# Substitutions in a nanobody against Cupin

Target, Cupin: MDFPFLEEKVGNRLFLREFRENVDSDELIWHQDREDRIVTVVEANGWKLQMDNELPVLLKEGSVYSIPAYVYHRVIKGFGRLLVQVEKKT

Starting nanobody, numbered sequentially along the chain: QVKLEESGGGSVQAGGSLRLSCAASGHIRNTNTIGWFRQVPGKEREGVARILLALRVTWYADSVRDRFTISQDNAKNTVYLQMNSLKLEDTAIYYCTLSKSWFIRDADDIDVWGQGTQVTVSS

Predicted structure:
Amino acid sequence: MDFPFLEEKVGNRLFLREFRENVDSDELIWHQDREDRIVTVVEANGWKLQMDNELPVLLKEGSVYSIPAYVYHRVIKGFGRLLVQVEKKT
Amino acid sequence: QVKLEESGGGSVQAGGSLRLSCAASGHIRNTNTIGWFRQVPGKEREGVARILLALRVTWYADSVRDRFTISQDNAKNTVYLQMNSLKLEDTAIYYCTLSKSWFIRDADDIDVWGQGTQVTVSS
């Protein structure tokens, strides 16, 4: 399965990730990661982040979100693209 | 309407340096990517460097990595390409570019082109 986003490494443990405007919401599945992640939102209009057992929260441009390792989460599609920087921490 | 104007091109001996400038006018967003493509006559335009304005994240083609540096001035209306250790193969027309997307595969992904500035490297 292809990932629902484009991603490019842009520094040490830093990645730029784009979910395109036309992404299929069915591809935005619940998943977990093996490392902690710090997500900085560059562009978002109505996109949300939902952590396991929590209500979705609106992703705000310029804001930073932490996603702990091994916690299920997903993004929920909004309008336009979602552009984020992801730092993968050990 | 966004308009891009390049300057700073010219002739230089191999091993020398040049600094290209790209002055942008019109509505520029922080989420835009500004960069440089180049074209050797008879060949396709190729990406050289780009910068995402919001994060100042940069990318370089392998052929120019560690020799070229892209930067943005504090006013955010001008992007520079510092070209050091120039080689004969760097001779080309250099175009300033703007794209809405960071993810640029080729010239078809570019939204705005400058008119180009000639860089000539001689031995």
């Amino acid at each position: 399965m292809d990932f629902p986003f484009l991603e490019e490494k842009v520094g040490n443990r830093l990645f730029l990730r784009e979910f395109r405007e036309n992404v299929d919401s069915d591809e935005l599945i619940w998943h977990q990661d093996r490392e902690d992640r710090i997500v900085t939102v560059v562009e978002a209009n109505g996109w949300k982040l939902q952590m396991d057992n929590e209500l979705p929260v609106l992703l705000k441009e310029g804001s930073v979100y932490s996603i702990p390792a091994y916690v299920y989460h997903r993004v929920i599609k909004g309008f336009g693209r979602l552009l984020v920087q992801v730092e993968k921490k050990t | 309407q966004v308009k891009l104007e390049e300057s700073g091109g010219g002739s230089v001996q191999a091993g020398g340096s040049l600094r290209l400038s790209c002055a942008a006018s019109g509505h520029i967003r922080n989420t835009n990517t500004i960069g440089w493509f180049r074209q050797v006559p008879g060949k396709e335009r190729e990406g050289v460097a780009r910068i995402l304005l919001a994060l100042r994240v940069t990318w370089y083609a392998d052929s120019v990595r560690d020799r070229f540096t892209i930067s943005q001035d504090n006013a955010k209306n001008t992007v520079y390409l510092q070209m050091n250790s120039l080689k004969l193969e760097d001779t080309a027309i250099y175009y300033c570019t703007l794209s809405k997307s960071w993810f640029i595969r080729d010239a078809d992904d570019i939204d705005v082109w400058g008119q180009g500035t000639q860089v000539t490297v001689s031995s």

All structures and outcomes described here were predicted by computation, and none was measured in an experiment.

1. Asn32Arg, in the nanobody's CDR1, ranked far worse than the starting design, which remained the baseline. Asn32 had made no steady contact with the target, and with arginine there the nanobody could not be placed with confidence. The much longer, charged side chain may have been hard to accommodate, although no contact showed this.

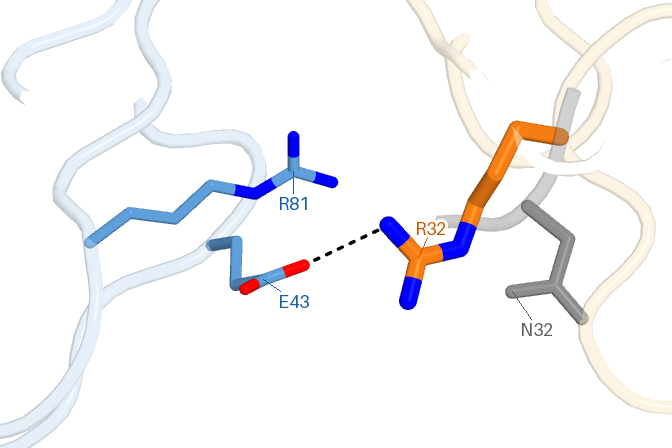
Asn32Arg near target Glu43 and Arg81, with the old side chain in gray, the new one in orange and target residues in blue. Here and below, any dashes link polar atoms that lie close in one sampled model; some don't hold up in repeat predictions, and the text doesn't count them.

2. Lys100Tyr, in CDR3, had a strongly negative predicted effect and was dropped. Lys100 had formed a backbone hydrogen bond with target Arg81, whereas the variant had no reliable binding geometry. Tyrosine can form the same backbone bond, so the cause probably lay in the lost charge or the bulk of the ring.

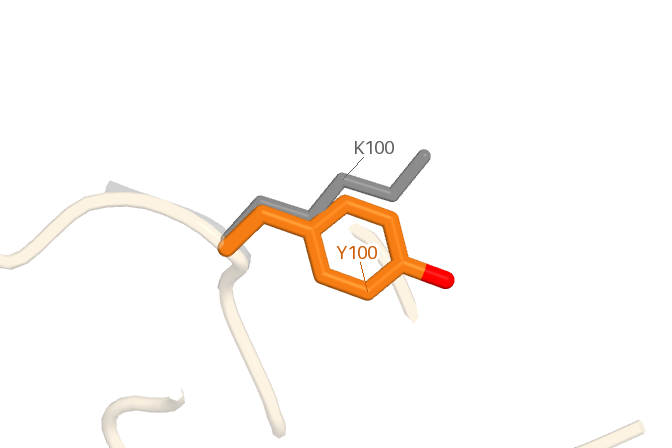
Lys100Tyr, with no target residue close enough to be drawn.

3. With Ser101Tyr, in CDR3, the modelled interface improved. Serine had hydrogen-bonded to target Glu18; tyrosine lay against target Glu18, Arg20 and Glu21 and hydrogen-bonded to Glu21. The ring plausibly suited this charged patch by covering the carbon portions of its side chains while still offering a polar hydroxyl. Elsewhere, binder Arg29 gained a salt bridge to target Glu43, binder Leu52 met target Leu83, and binder Trp102 gained a backbone hydrogen bond to target Glu18. Binder Arg50 lost its salt bridge to target Glu8. This variant became the baseline.

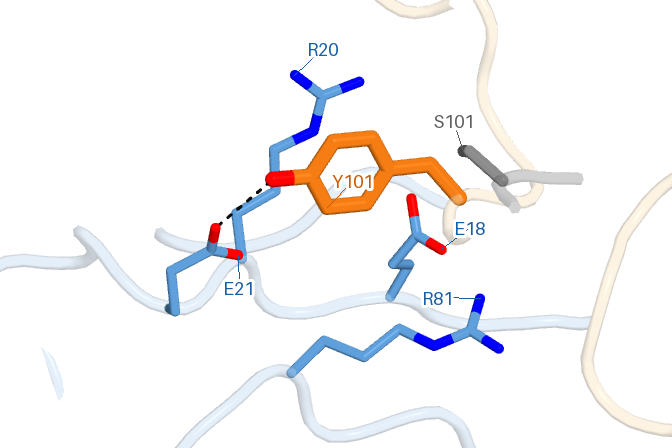
Ser101Tyr beside target Glu18, Arg20, Glu21 and Arg81.

4. Asn32Arg, repeated on the Tyr101 baseline, ranked far lower. As before, the asparagine had no persistent partner on the target, and the arginine variant yielded no trustworthy complex. The change in CDR3 had evidently not made arginine acceptable here.

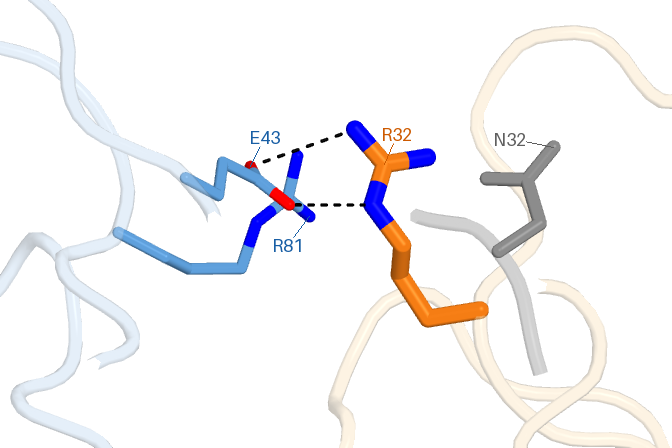
Asn32Arg with target Glu43 and Arg81.

5. Arg105Gln, in CDR3, left predicted affinity about the same. Arginine had only grazed target Leu6, while glutamine packed against it and hydrogen-bonded to target Arg20. A neutral amide is a reasonable neighbour for a positive residue, but the added contacts brought no clear benefit, and Arg105 stayed.

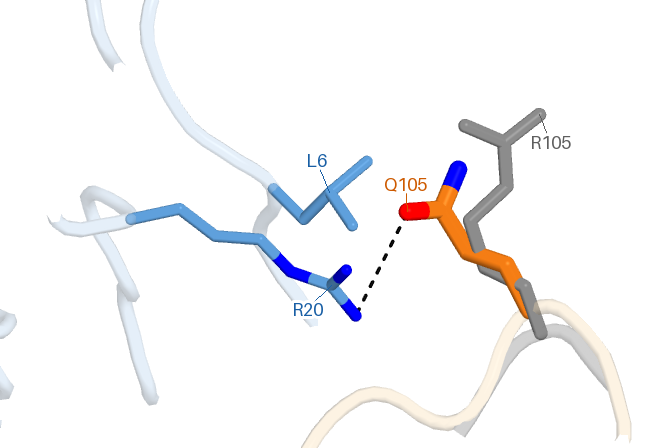
Arg105Gln beside target Leu6 and Arg20.

6. Phe103Arg, in CDR3, ranked worse. The phenyl ring had rested on target strand residues Leu6, Glu7, Glu8, Leu16 and Glu18. Arginine preserved the backbone hydrogen bonds to target Glu18 and Arg20 but packed only against Leu6. Binder Arg50 regained its salt bridge to target Glu8, and binder Val57 and Arg105 gained packing with target Leu16 and Leu6, respectively, without making up the loss. Despite its glutamates, this patch appeared to favor a broad nonpolar face over a complementary charge.

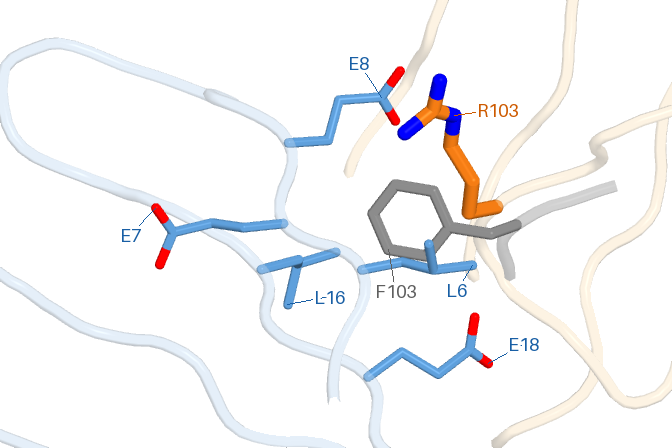
Phe103Arg among target Leu6, Glu7, Glu8, Leu16 and Glu18.

7. Leu52Gln, in CDR2, sharply decreased predicted affinity. Leucine had sat against target Leu16 and Leu83, and the glutamine variant could not be positioned reliably. The two side chains are similar in size, which suggests that the difficulty was placing a polar amide among hydrophobic neighbours.

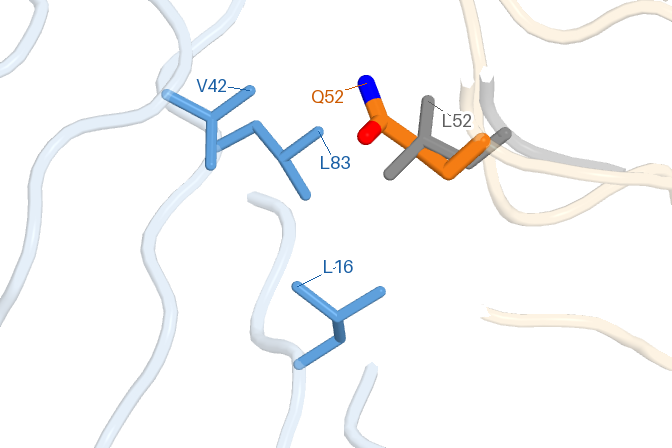
Leu52Gln near target Leu16, Val42 and Leu83.

8. With Arg29Tyr, in CDR1, the modelled interface deteriorated. Arginine had formed salt bridges with target Glu43 and Glu61, whereas tyrosine found no lasting contact. In contrast to the patch under binder Phe103, this acidic site seemed to call for a positive charge, for which an aromatic ring was no replacement.

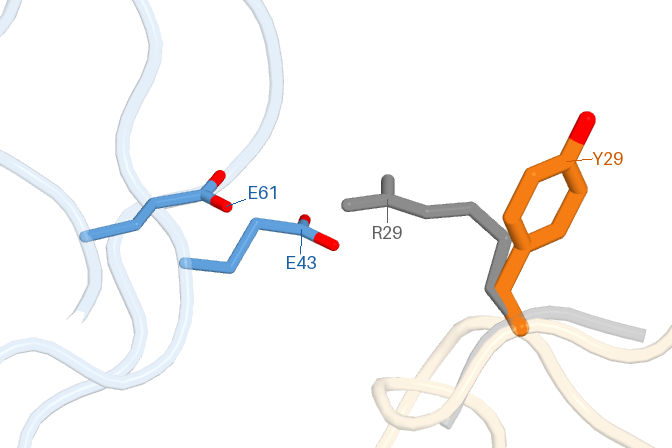
Arg29Tyr with target Glu43 and Glu61.

9. Arg105Ser ranked lower than the baseline. The arginine's glancing contact with target Leu6 gave way to no steady contact. Since glutamine had been tolerated, loss of charge alone was an unlikely cause; the position may instead have needed a side chain long enough to reach the target.

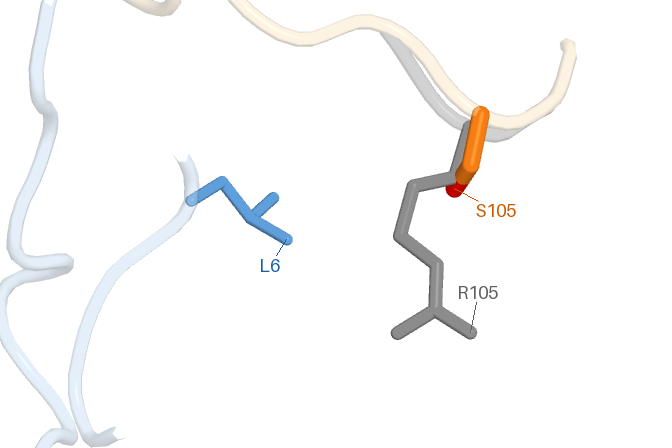
Arg105Ser near target Leu6.

10. The predicted effect of Arg50Leu, in CDR2, was strongly negative. Neither the baseline's arginine nor the new leucine touched the target consistently, so the contacts did not explain the result. Arg50 may have supported the nanobody's own loops or provided longer-range attraction to the acidic target surface.

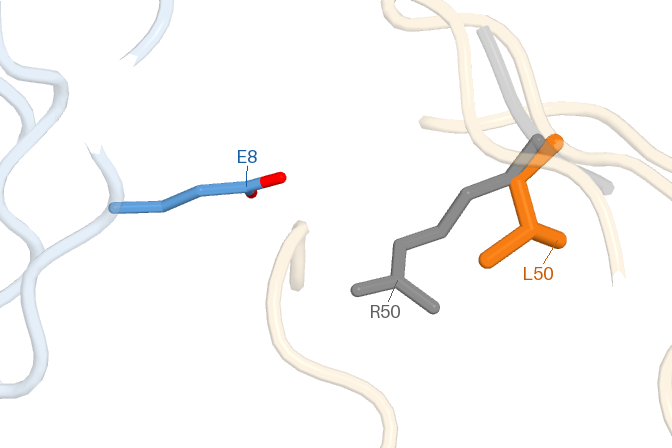
Arg50Leu with target Glu8.

11. Lys100Leu ranked far worse. In this baseline, lysine formed a salt bridge with target Glu21 as well as its backbone hydrogen bond to target Arg81. With leucine, no dependable arrangement of the complex emerged. An aliphatic replacement had now fared poorly, as had an aromatic one, pointing to the lost positive charge more than to ring bulk.

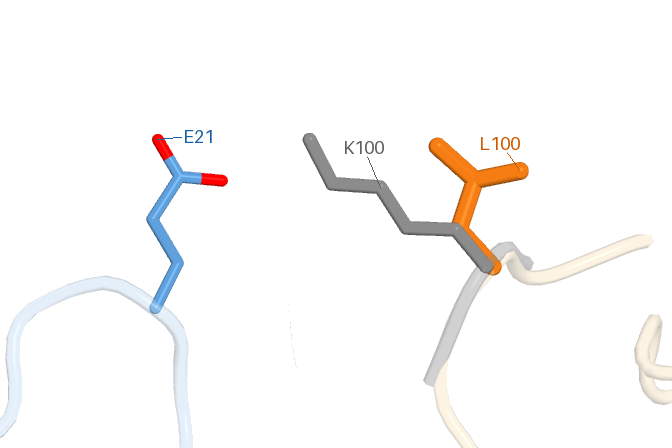
Lys100Leu near target Glu21.

12. Tyr101Trp decreased predicted affinity. Tryptophan retained the packing against target Glu18, Arg20 and Glu21 and extended it to Arg81, but it lacked tyrosine's hydrogen bond to Glu21. On this polar surface, a well-placed hydroxyl was apparently worth more than a larger ring. The baseline still carried Ser101Tyr alone.

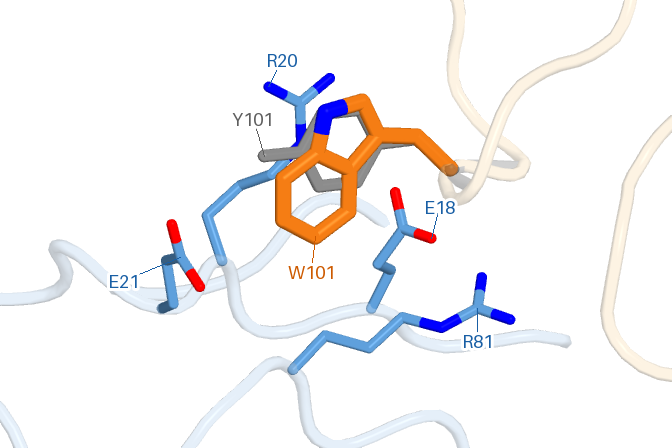
Tyr101Trp beside target Glu18, Arg20, Glu21 and Arg81.

13. Val57Ile, in CDR2, ranked about level with the baseline and was not adopted. Valine had packed against target Val10, and isoleucine touched both Val10 and Leu16. This hydrophobic patch accepted the additional carbon, but the wider contact gave no evident advantage.

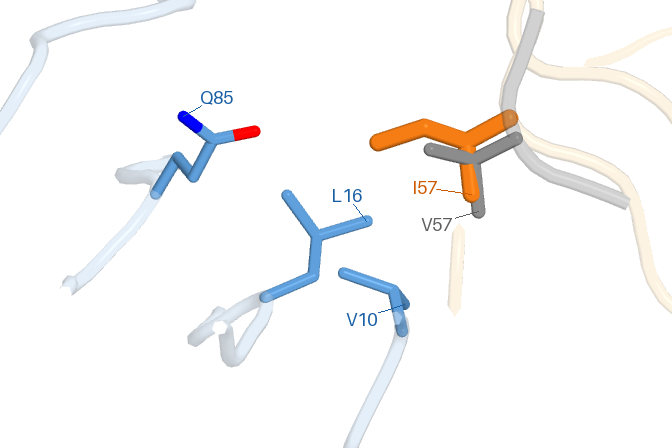
Val57Ile near target Val10, Leu16 and Gln85.

14. Val57Leu ranked higher and joined Ser101Tyr in the baseline. Leucine packed against target Val10, just as valine had. Elsewhere, binder Tyr101 gained a hydrogen bond to the backbone of target Glu21, while packing was lost between binder Thr31 and target Val42 and between binder Leu52 and target Leu83. These mixed changes did not clearly account for the gain. Valine and isoleucine both branch next to the backbone, so leucine's more distant branch point may have allowed a better fit.

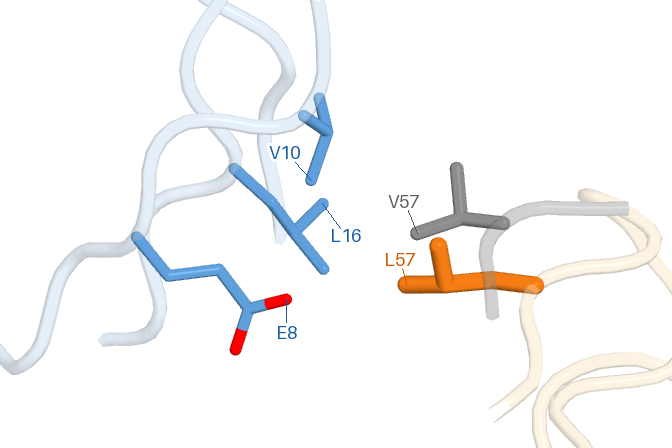
Val57Leu near target Glu8, Val10 and Leu16.

15. When Tyr101Trp was repeated on the Leu57 baseline, the modelled interface again deteriorated. Tyrosine had lain against target Glu18, Arg20 and Arg81 and hydrogen-bonded to the backbone of Glu21. Tryptophan packed against all of these residues but made no such bond, strengthening the inference that the hydroxyl mattered.

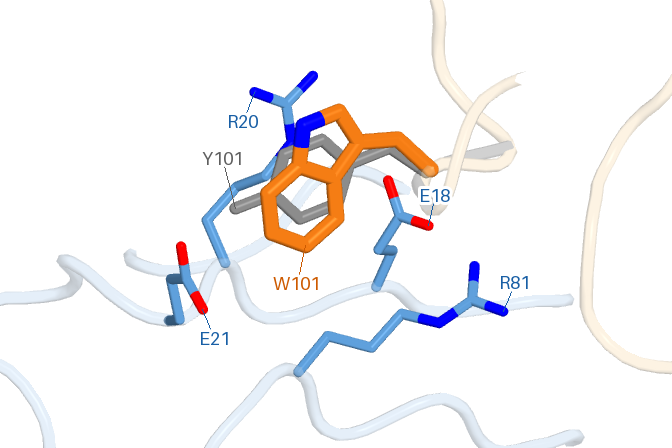
Tyr101Trp with target Glu18, Arg20, Glu21 and Arg81.

16. Lys100Tyr, made on the same baseline, greatly decreased predicted affinity. This time the variant's contacts could be examined: tyrosine kept the backbone hydrogen bond to target Arg81 but lost the salt bridge to target Glu21. Loss of the positive charge thus remained the simplest explanation for every substitution tried at this position.

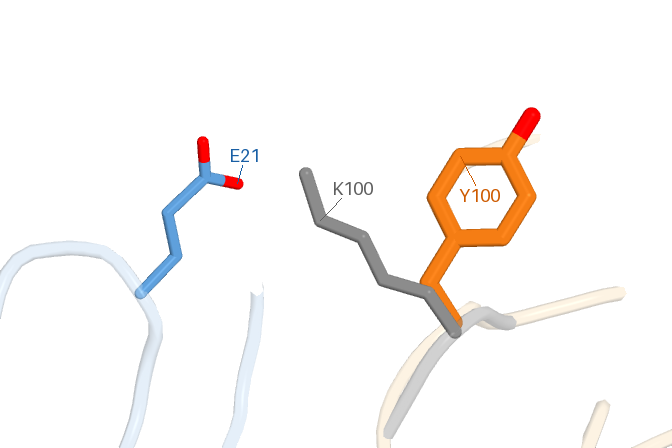
Lys100Tyr near target Glu21.

17. Asn32Arg, now in the presence of both Leu57 and Tyr101, ranked far lower once more. Asparagine only brushed target Arg81, and the variant had no convincing placement. Crowding or repulsion from that target arginine could have been responsible, but neither could be established without a reliable complex.

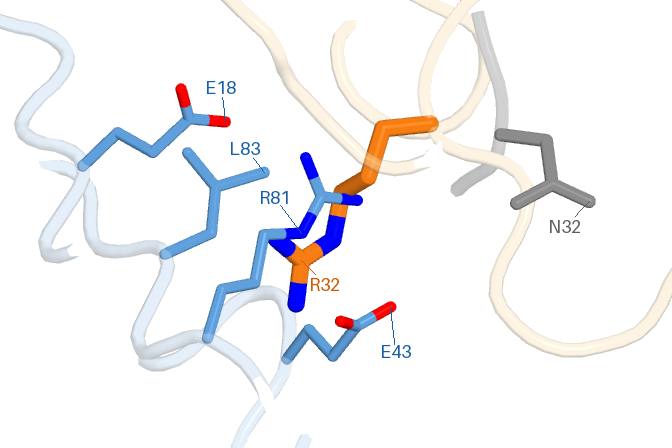
Asn32Arg, with the variant laid onto the earlier design's pose, near target Glu18, Glu43, Arg81 and Leu83.

18. Asn30Ser, in CDR1, had an essentially neutral predicted effect, and the baseline was retained. Neither residue engaged the target steadily, so exchanging one small polar side chain for another probably left the interface undisturbed.

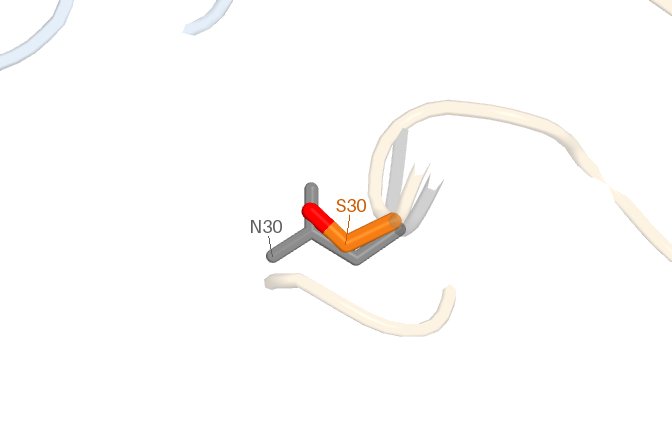
Asn30Ser, with no target residue near enough to be shown.

The best design overall was variant 14, Val57Leu + Ser101Tyr. It ranked far better than the starting nanobody, and its interface was predicted with moderate confidence.

Final sequence: QVKLEESGGGSVQAGGSLRLSCAASGHIRNTNTIGWFRQVPGKEREGVARILLALRLTWYADSVRDRFTISQDNAKNTVYLQMNSLKLEDTAIYYCTLSKYWFIRDADDIDVWGQGTQVTVSS

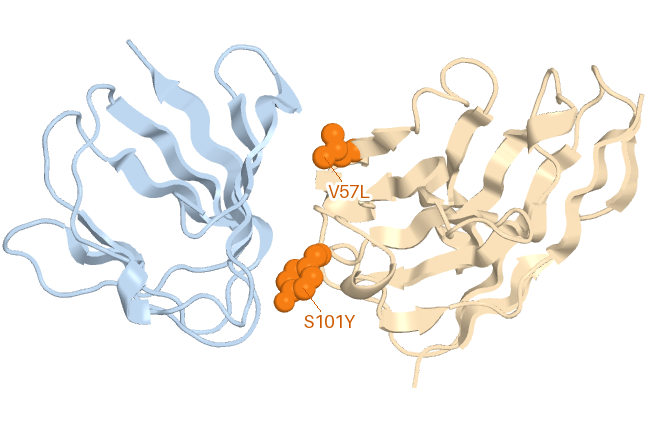
The whole final complex, with the target in pale blue, the nanobody in pale orange and the side chains introduced by Val57Leu + Ser101Tyr as orange spheres.

For this target, the predictions favored a binder that covered the exposed strands with aromatic and aliphatic side chains and paired nearby glutamates with positive charges. In CDR3, this meant phenylalanine at 103 over target Leu6, Glu7, Glu8 and Glu18, tyrosine at 101 for both packing and a hydrogen bond to target Glu21, and lysine at 100 for a salt bridge to that same glutamate. In CDR1, arginine at 29 paired with target Glu43 and Glu61. In CDR2, leucine was preferred at 57, against target Val10, and over glutamine at 52, although Leu52 had no steady contact in the final complex.

Other contacts in that complex went untested by substitution. Binder Thr31 hydrogen-bonded to target Glu43 and Arg81, binder Leu55 lay against target Leu16, Val42 and Gln85, binder Trp102 engaged target Glu8, Leu16 and Glu18, and binder Asp109 formed a salt bridge with target Arg20.

The predictions disfavored removing the binder's positive charge at 29 or 100, placing arginine at 32 or 103, enlarging Tyr101 to tryptophan, shortening Arg105 to serine, and replacing Arg50 with leucine. Binder positions 32 and 50 showed that a residue with little direct contact was not necessarily free to change.